# Designing a minibinder against ThiS

How can a small helical protein grip a surface that mixes greasy side chains, exposed backbone and charges of both signs? Covering nonpolar groups is usually favorable, but a polar group that loses its water needs a new partner. That is the problem posed by this site on the thiamine biosynthesis protein ThiS from Kocuria.

Target sequence: MTTDPTTTPPAPSPGPGTSSTPTATVNGSPVPVREGLTLRDMVSELTGRELTARGTSADGAPLGIAVAVDDAVVPRSLWATTPVTAGQGVEIVTAVQGG

Starting binder, 84 residues: SPNVYAMSDPEIVDYLDDIFYEIVEKLKGTISEGEMRAIYGRVNKLFKELTKVLNLPPGAISEKEPKRRAKELIDAAKRILAAA

Modelled complex:
């Protein structure tokens, strides 16, 4: 067996547009996105917080989470109606009390 | 009336978020796209500064009086809302 892995082929292939897993980035890491995924769903899944349709914590406690999509902050009341699509960069920042 | 000095850090973030939503709702459909973009840019900047001041994850800023700075940012957002 003559296998020689000395090349690093980051070849950008002309892909068929449908075989790729659609992804966004969240805090710099790739995350798969599905049809119908909203910012509210993403925040809830990544933080473990249960959120109302208005993006408030279901338990009534302060949330303290800010979200930006492509450097544009999105207020939490709009998260449930803001889709996340492939290629977007999402930043989720959580305030911690007193560190 | 909300006293920023009495709020926890998460409460302050939530408060600015609420002010921002109120600005958007009050102004959408009443001003030009260019004017709205300018407002959006001003509030985005306030949010970015707030997250830095409240020592949110990496990029923490050493601030002698974080709540005073946070209050300044909240007050700036409230002035935008009042002018809307």
């Amino acid at each position: 067996m003559t296998t020689d892995p000395t090349t690093t082929p980051p070849a950008p292939s002309p892909g068929p547009g449908t075989s790729s897993t659609p992804t966004a980035t969240v805090n710099g890491s790739p995350v798969p996105v599905r049809e119908g995924l909203t910012l509210r769903d993403m925040v809830s899944e990544l933080t473990g917080r249960e959120l109302t349709a208005r993006g408030t914590s279901a338990d009534g406690a302060p949330l303290g989470i800010a979200v930006a999509v492509d450097d544009a902050v999105v207020p939490r009341s709009l998260w449930a109606t803001t889709p996340v699509t492939a290629g977007q960069g999402v930043e989720i920042v959580t305030a911690v009390q007193g560190g | 009336s909300p006293n920023v000095y009495a709020m926890s850090d998460p409460e302050i973030v939530d408060y600015l978020d609420d002010i921002f939503y109120e600005i958007v709702e009050k102004l959408k459909g009443t001003i030009s796209e260019g004017e709205m973009r300018a407002i959006y840019g001003r509030v985005n900047k306030l949010f970015k500064e707030l997250t830095k001041v409240l020592n949110l994850p990496p990029g923490a800023i050493s601030e002698k009086e974080p709540k005073r700075r946070a209050k300044e940012l909240i007050d700036a957002a409230k002035r935008i809302l009042a002018a809307a």

All structures and changes in binding here come from prediction, with nothing measured. Each variant is built on, and compared with, the current lead, meaning the best design so far.

## The second helix and the loop beyond it

Q: What does N44L do in the binder's second helix?

A: It comes out ahead in the prediction and becomes the current lead. The asparagine touches target V73 and hydrogen-bonds to its backbone. Leucine gives up that bond but lies against target A68, D71 and V73, which suggests that broader nonpolar contact is worth more here. Meanwhile, binder K48 switches its salt bridge from target D71 to E91, binder F20 reaches target V74, and binder N55 bonds to the backbone of target T94.

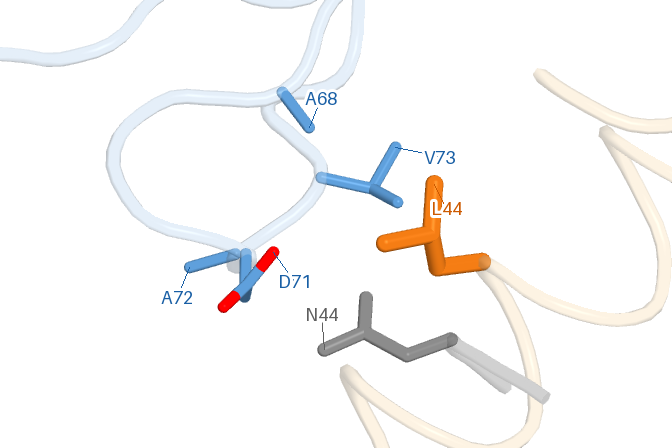
N44L, with the old side chain in gray, the new one in orange, and target A68, D71, A72 and V73 in blue. Only one of the repeated predictions is pictured each time, with dashes for its possible hydrogen bonds; a bond that most other predictions lack is treated as absent in the text.

Q: Farther along that helix, how does N55Y fare?

A: It scores below the current lead. Tyrosine rests against target T94, A95 and Q97 but lacks the asparagine's hydrogen bond to the T94 backbone. The added surface apparently does not repay that loss.

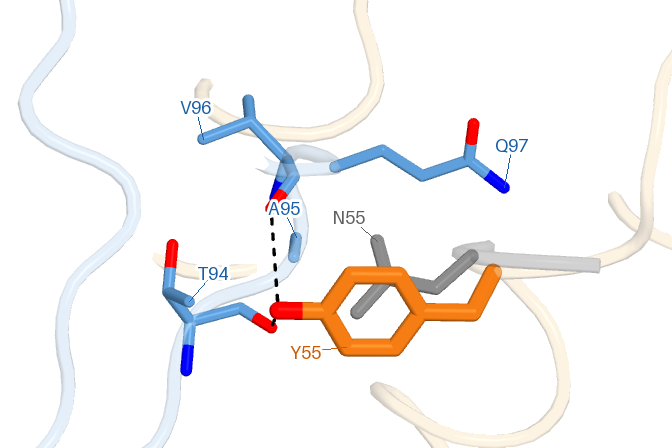
N55Y beside target T94, A95, V96 and Q97.

Q: What about P58Q, in the following loop?

A: The prediction is essentially level, so proline stays. Neither residue keeps a lasting contact with the target, consistent with a position outside the main interface.

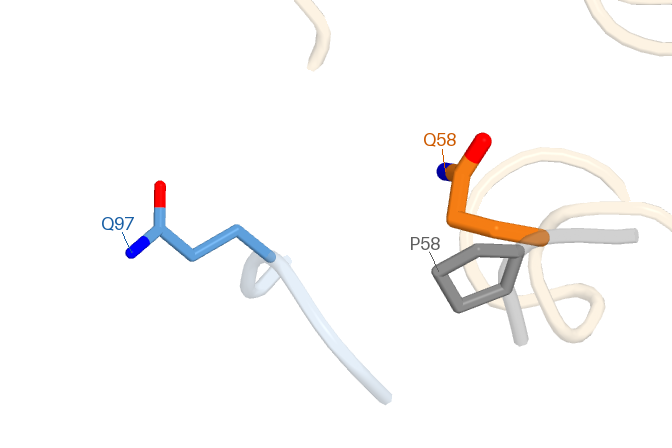
P58Q with target Q97.

Q: What happens when F47Y adds a hydroxyl to a ring on the second helix?

A: The variant comes out far behind in the prediction. Both rings sit against target A66 and V73, so the likely cost is a polar hydroxyl in a nonpolar spot with no partner for it. A new salt bridge from binder D17 to target R76 does not compensate.

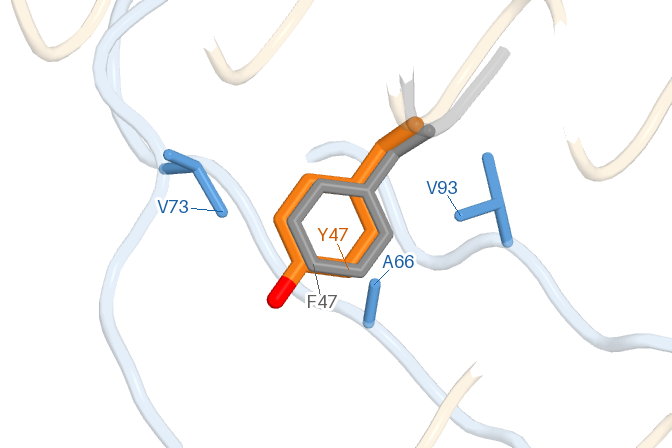
F47Y near target A66, V73 and V93.

## Polar side chains on both helices

Q: How does D14T, in the first helix, compare?

A: It scores far below the current lead. The aspartate hydrogen-bonds to the backbone of target L63 and G64 and forms a salt bridge with target R76. Neutral, branched threonine only grazes these residues, and losing the polar network probably explains the drop. Binder D17 picks up a salt bridge to R76 but leaves target P75, and binder Y21 leaves target L78.

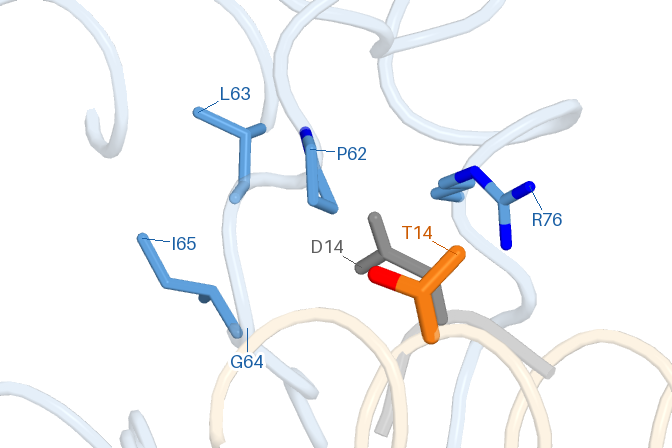
D14T among target P62, L63, G64, I65 and R76.

Q: Does D9E, a longer acid near the start of that helix, make a difference?

A: Hardly any in the prediction, and it is not kept. Aspartate only brushes target A95, while glutamate skims the target loop from A95 to G98. Binder P10 gains contact with target Q97, to no evident benefit.

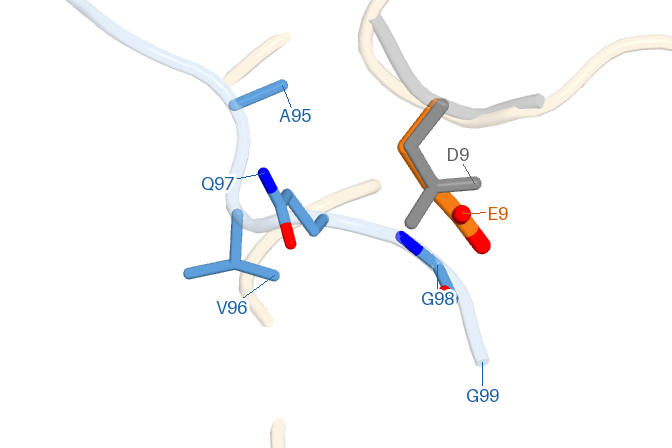
D9E alongside target A95 through G99.

Q: And N55Q, which lengthens an amide on the second helix?

A: This variant comes out behind in the prediction. Glutamine makes only glancing contact with target T94, and the backbone hydrogen bond disappears. Since tyrosine loses the same bond, asparagine's particular reach seems to matter.

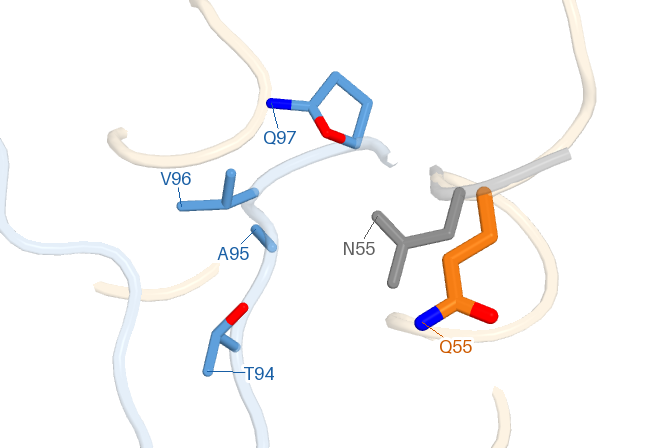
N55Q with target T94, A95, V96 and Q97.

## Aromatic positions on the second helix

Q: What follows when F47Q trades the ring for an amide?

A: It scores below the current lead. Glutamine keeps contact with target A66 but loses V73, and binder F20 parts from target V74. Together with F47Y, this suggests that the patch prefers a wholly nonpolar side chain.

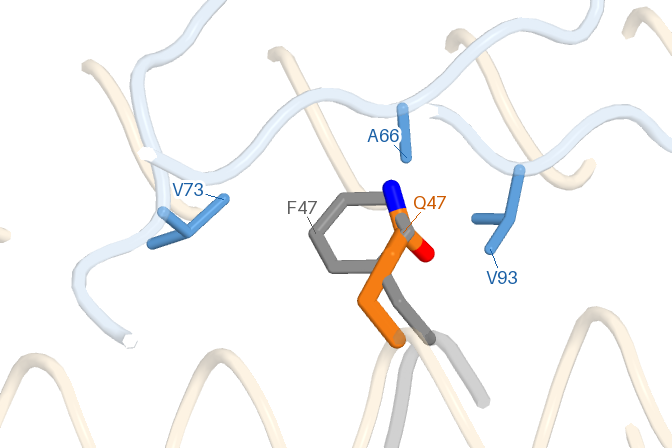
F47Q near target A66, V73 and V93.

Q: How does Y40M, two turns earlier, turn out?

A: It scores above the current lead and takes its place, giving N44L+Y40M. In the previous lead, tyrosine leans only on target A72. Methionine touches target A72, V73 and P75, and its backbone hydrogen-bonds to that of V73. A slim, flexible chain plausibly lets the helix settle closer to this loop, although binder F20 loses its hold on target V73, V74 and P75.

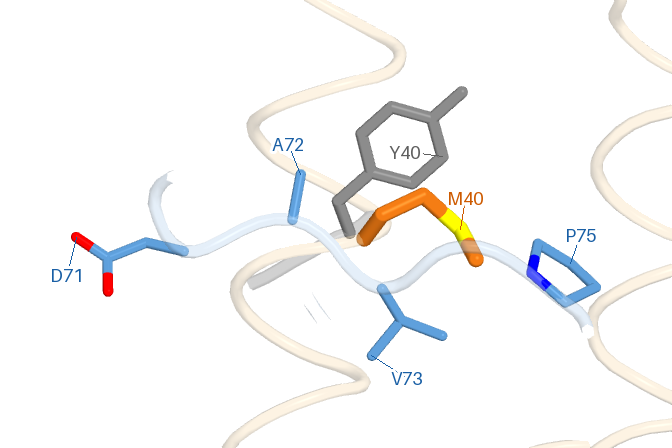
Y40M beside target D71, A72, V73 and P75.

## The face of the first helix

Q: D14E keeps the charge and adds a carbon, so where does it land?

A: Behind the current lead in the prediction. Glutamate retains the salt bridge to target R76 and the bond to the target's L63 backbone, but loses the bond to G64. Binder Y21 and V43 also lose contacts, while binder D17 and F20 gain some. Considering D14T as well, the target loop appears to need aspartate's geometry, with charge alone insufficient.

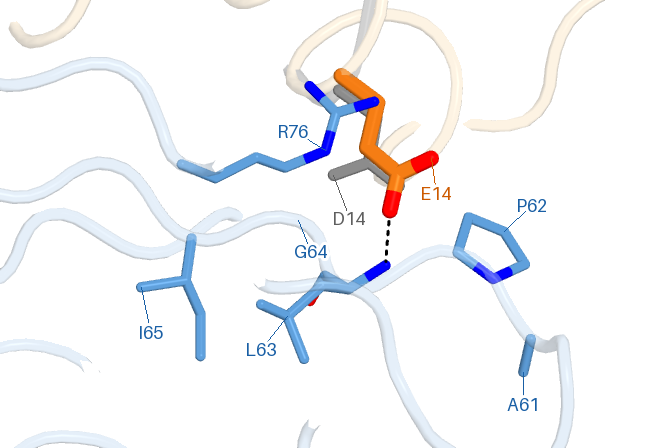
D14E with target A61 through I65 and R76.

Q: What is the effect of Y21L, farther down the helix?

A: It scores about even, and tyrosine remains. The ring spans target P75, S77 and L78, whereas leucine reaches only P75. Binder V24 loses that proline too, but binder F20 regains target V73, V74 and P75, which may offset the losses.

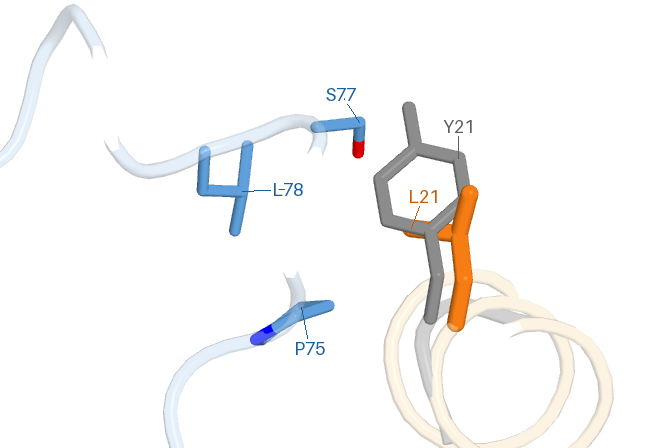
Y21L next to target P75, S77 and L78.

Q: What comes of V13W, a much larger side chain?

A: It comes out behind in the prediction. Valine touches target G64 and I65, and tryptophan adds A66, V93, T94 and A95. However, binder N55 loses its hydrogen bonds to the backbone of target T94 and V96, and binder T51 loses contact with T94. The bulky ring seems to gain its surface at the second helix's expense.

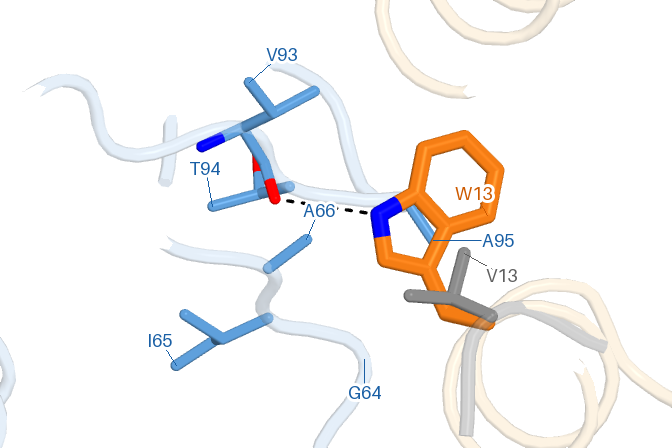
V13W amid target G64, I65, A66, V93, T94 and A95.

## The binder's loop and the early turns of the second helix

Q: How does the loop respond to P58I?

A: The variant scores below the current lead. Proline now just brushes target Q97, and isoleucine holds no stable contact. So small a difference does not explain the result, especially as glutamine is tolerated here in an earlier lead.

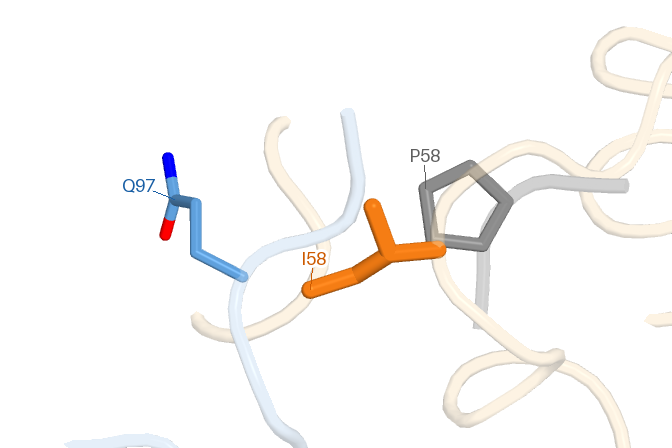
P58I with target Q97.

Q: What if G41R puts a long, positive side chain on the second helix?

A: The prediction scarcely moves, so glycine stays. Arginine turns faint contact with target D71 and A72 into firmer packing, but forms no salt bridge with the nearby acids. Binder V24 also loses target P75, perhaps cancelling any gain.

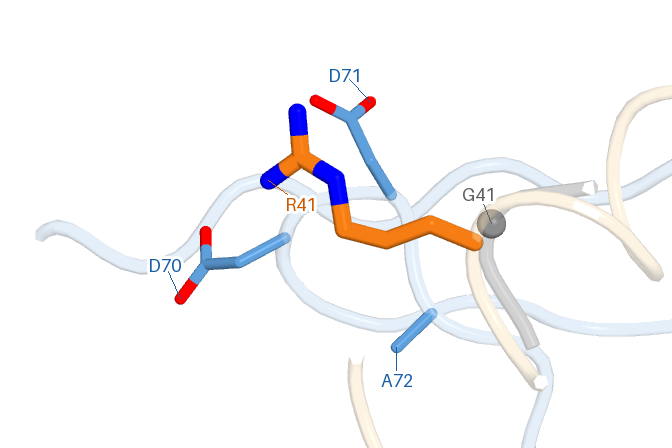
G41R near target D70, D71 and A72.

Q: Next door, what does M40W do?

A: It falls far behind in the prediction. Tryptophan touches only target A72, giving up V73, P75 and the backbone-to-backbone hydrogen bond, and the return of binder F20 to V73 and P75 does not make up for it. The pattern echoes tyrosine, suggesting that large, rigid rings fit this position poorly.

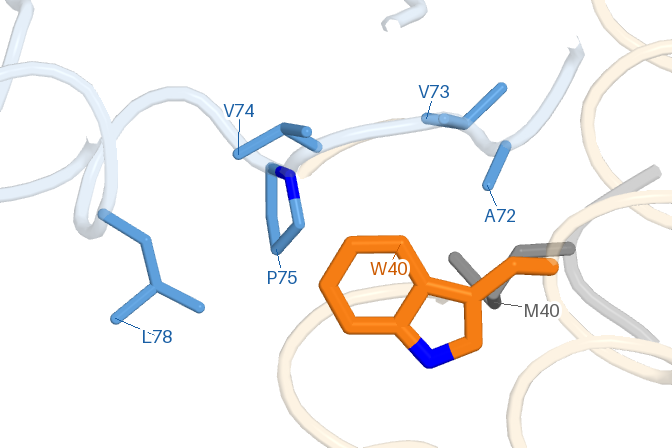
M40W with target A72 through P75 and L78.

## The first helix's acids and their neighbors

Q: Does it matter if D9Q removes a negative charge?

A: The variant scores level with the current lead and is set aside. Aspartate here touches target Q97, while glutamine only skims A95 through G98, and binder V13 and T51 gain contact with target A95. As with D9E, the position looks fairly indifferent to the change.

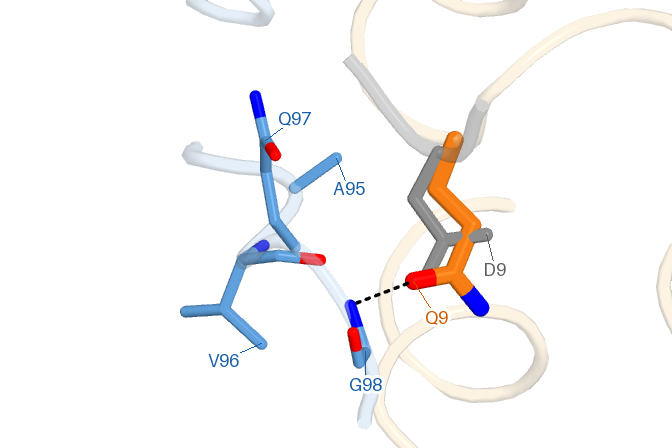
D9Q alongside target A95, V96, Q97 and G98.

Q: How does lengthening another acid, with D17E, compare?

A: It scores below the current lead. Glutamate keeps the hydrogen bond to the backbone of target R76 but exchanges contact with target P75 for A66. Binder Y21 loses target L78, and binder V24 loses target P75, so the extra length may nudge this end of the helix away.

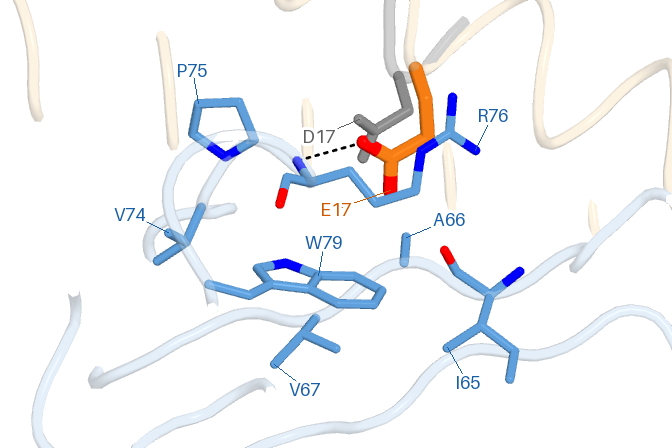
D17E among target residues including A66, P75 and R76.

Q: What happens when F20A cuts a ring down to a methyl group?

A: It comes out ahead in the prediction and becomes the current lead. With binder M40 in place, phenylalanine only grazes target P75, and alanine is similarly faint against V73 and P75. The changes lie elsewhere: the salt bridge to target R76 passes from binder D14 to D17, the D14 backbone bonds to R76, and binder R37 meets target A72. Removing an underused ring may let its neighbors settle, though that is an inference.

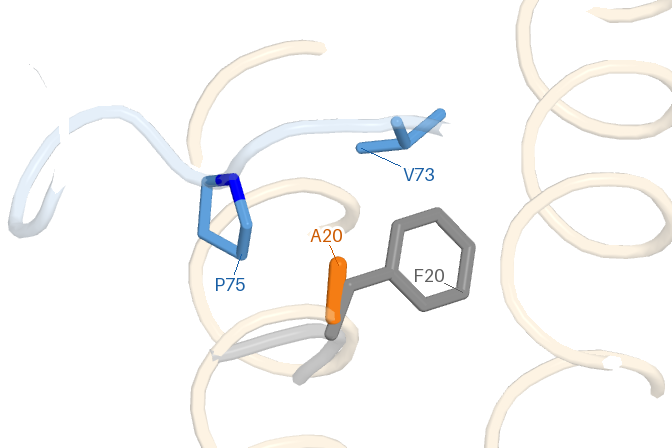
F20A near target V73 and P75.

## The whole interface

The best design of the series is N44L+Y40M+F20A. It comes out far ahead of the start in the prediction, and its interface is modelled with confidence.

Final sequence: SPNVYAMSDPEIVDYLDDIAYEIVEKLKGTISEGEMRAIMGRVLKLFKELTKVLNLPPGAISEKEPKRRAKELIDAAKRILAAA

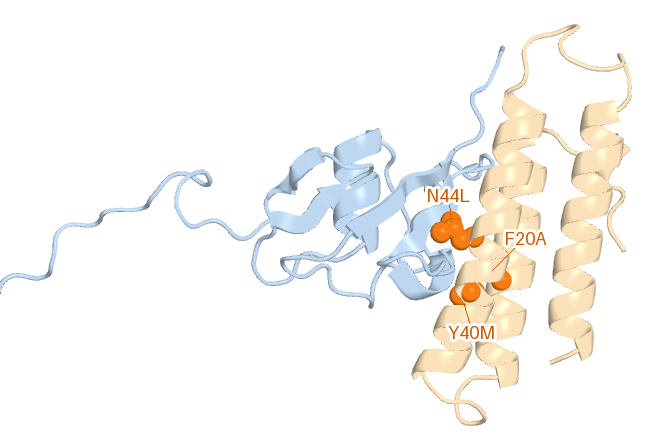
The final complex, with the target in pale blue, the binder in pale orange, and the side chains that differ from the start as orange spheres.

The predictions favor a nonpolar center on the binder's second helix, gathered around target V73. That means flexible methionine at position 40, leucine at 44 and phenylalanine at 47. With methionine in place, a small residue at binder position 20 is preferred to phenylalanine.

Around that center, the predictions favor short polar side chains that meet the target's backbone: binder D14 at target L63 and G64, binder D17 at target R76, and binder N55 at target T94 and V96. In the final model, binder D17 and D18 pair with the charge of target R76, and binder K48 pairs with target E91. Binder positions 9, 21 and 41 tolerate the mutations tried.

The predictions argue against lengthening binder D14, D17 or N55, replacing D14 with threonine, adding polarity at 47, placing isoleucine at 58, or putting large rings at 13, 40 or 55. Extra contact appears to be a poor trade when it costs N55 its hydrogen bonds, and a good one when it extends the nonpolar center.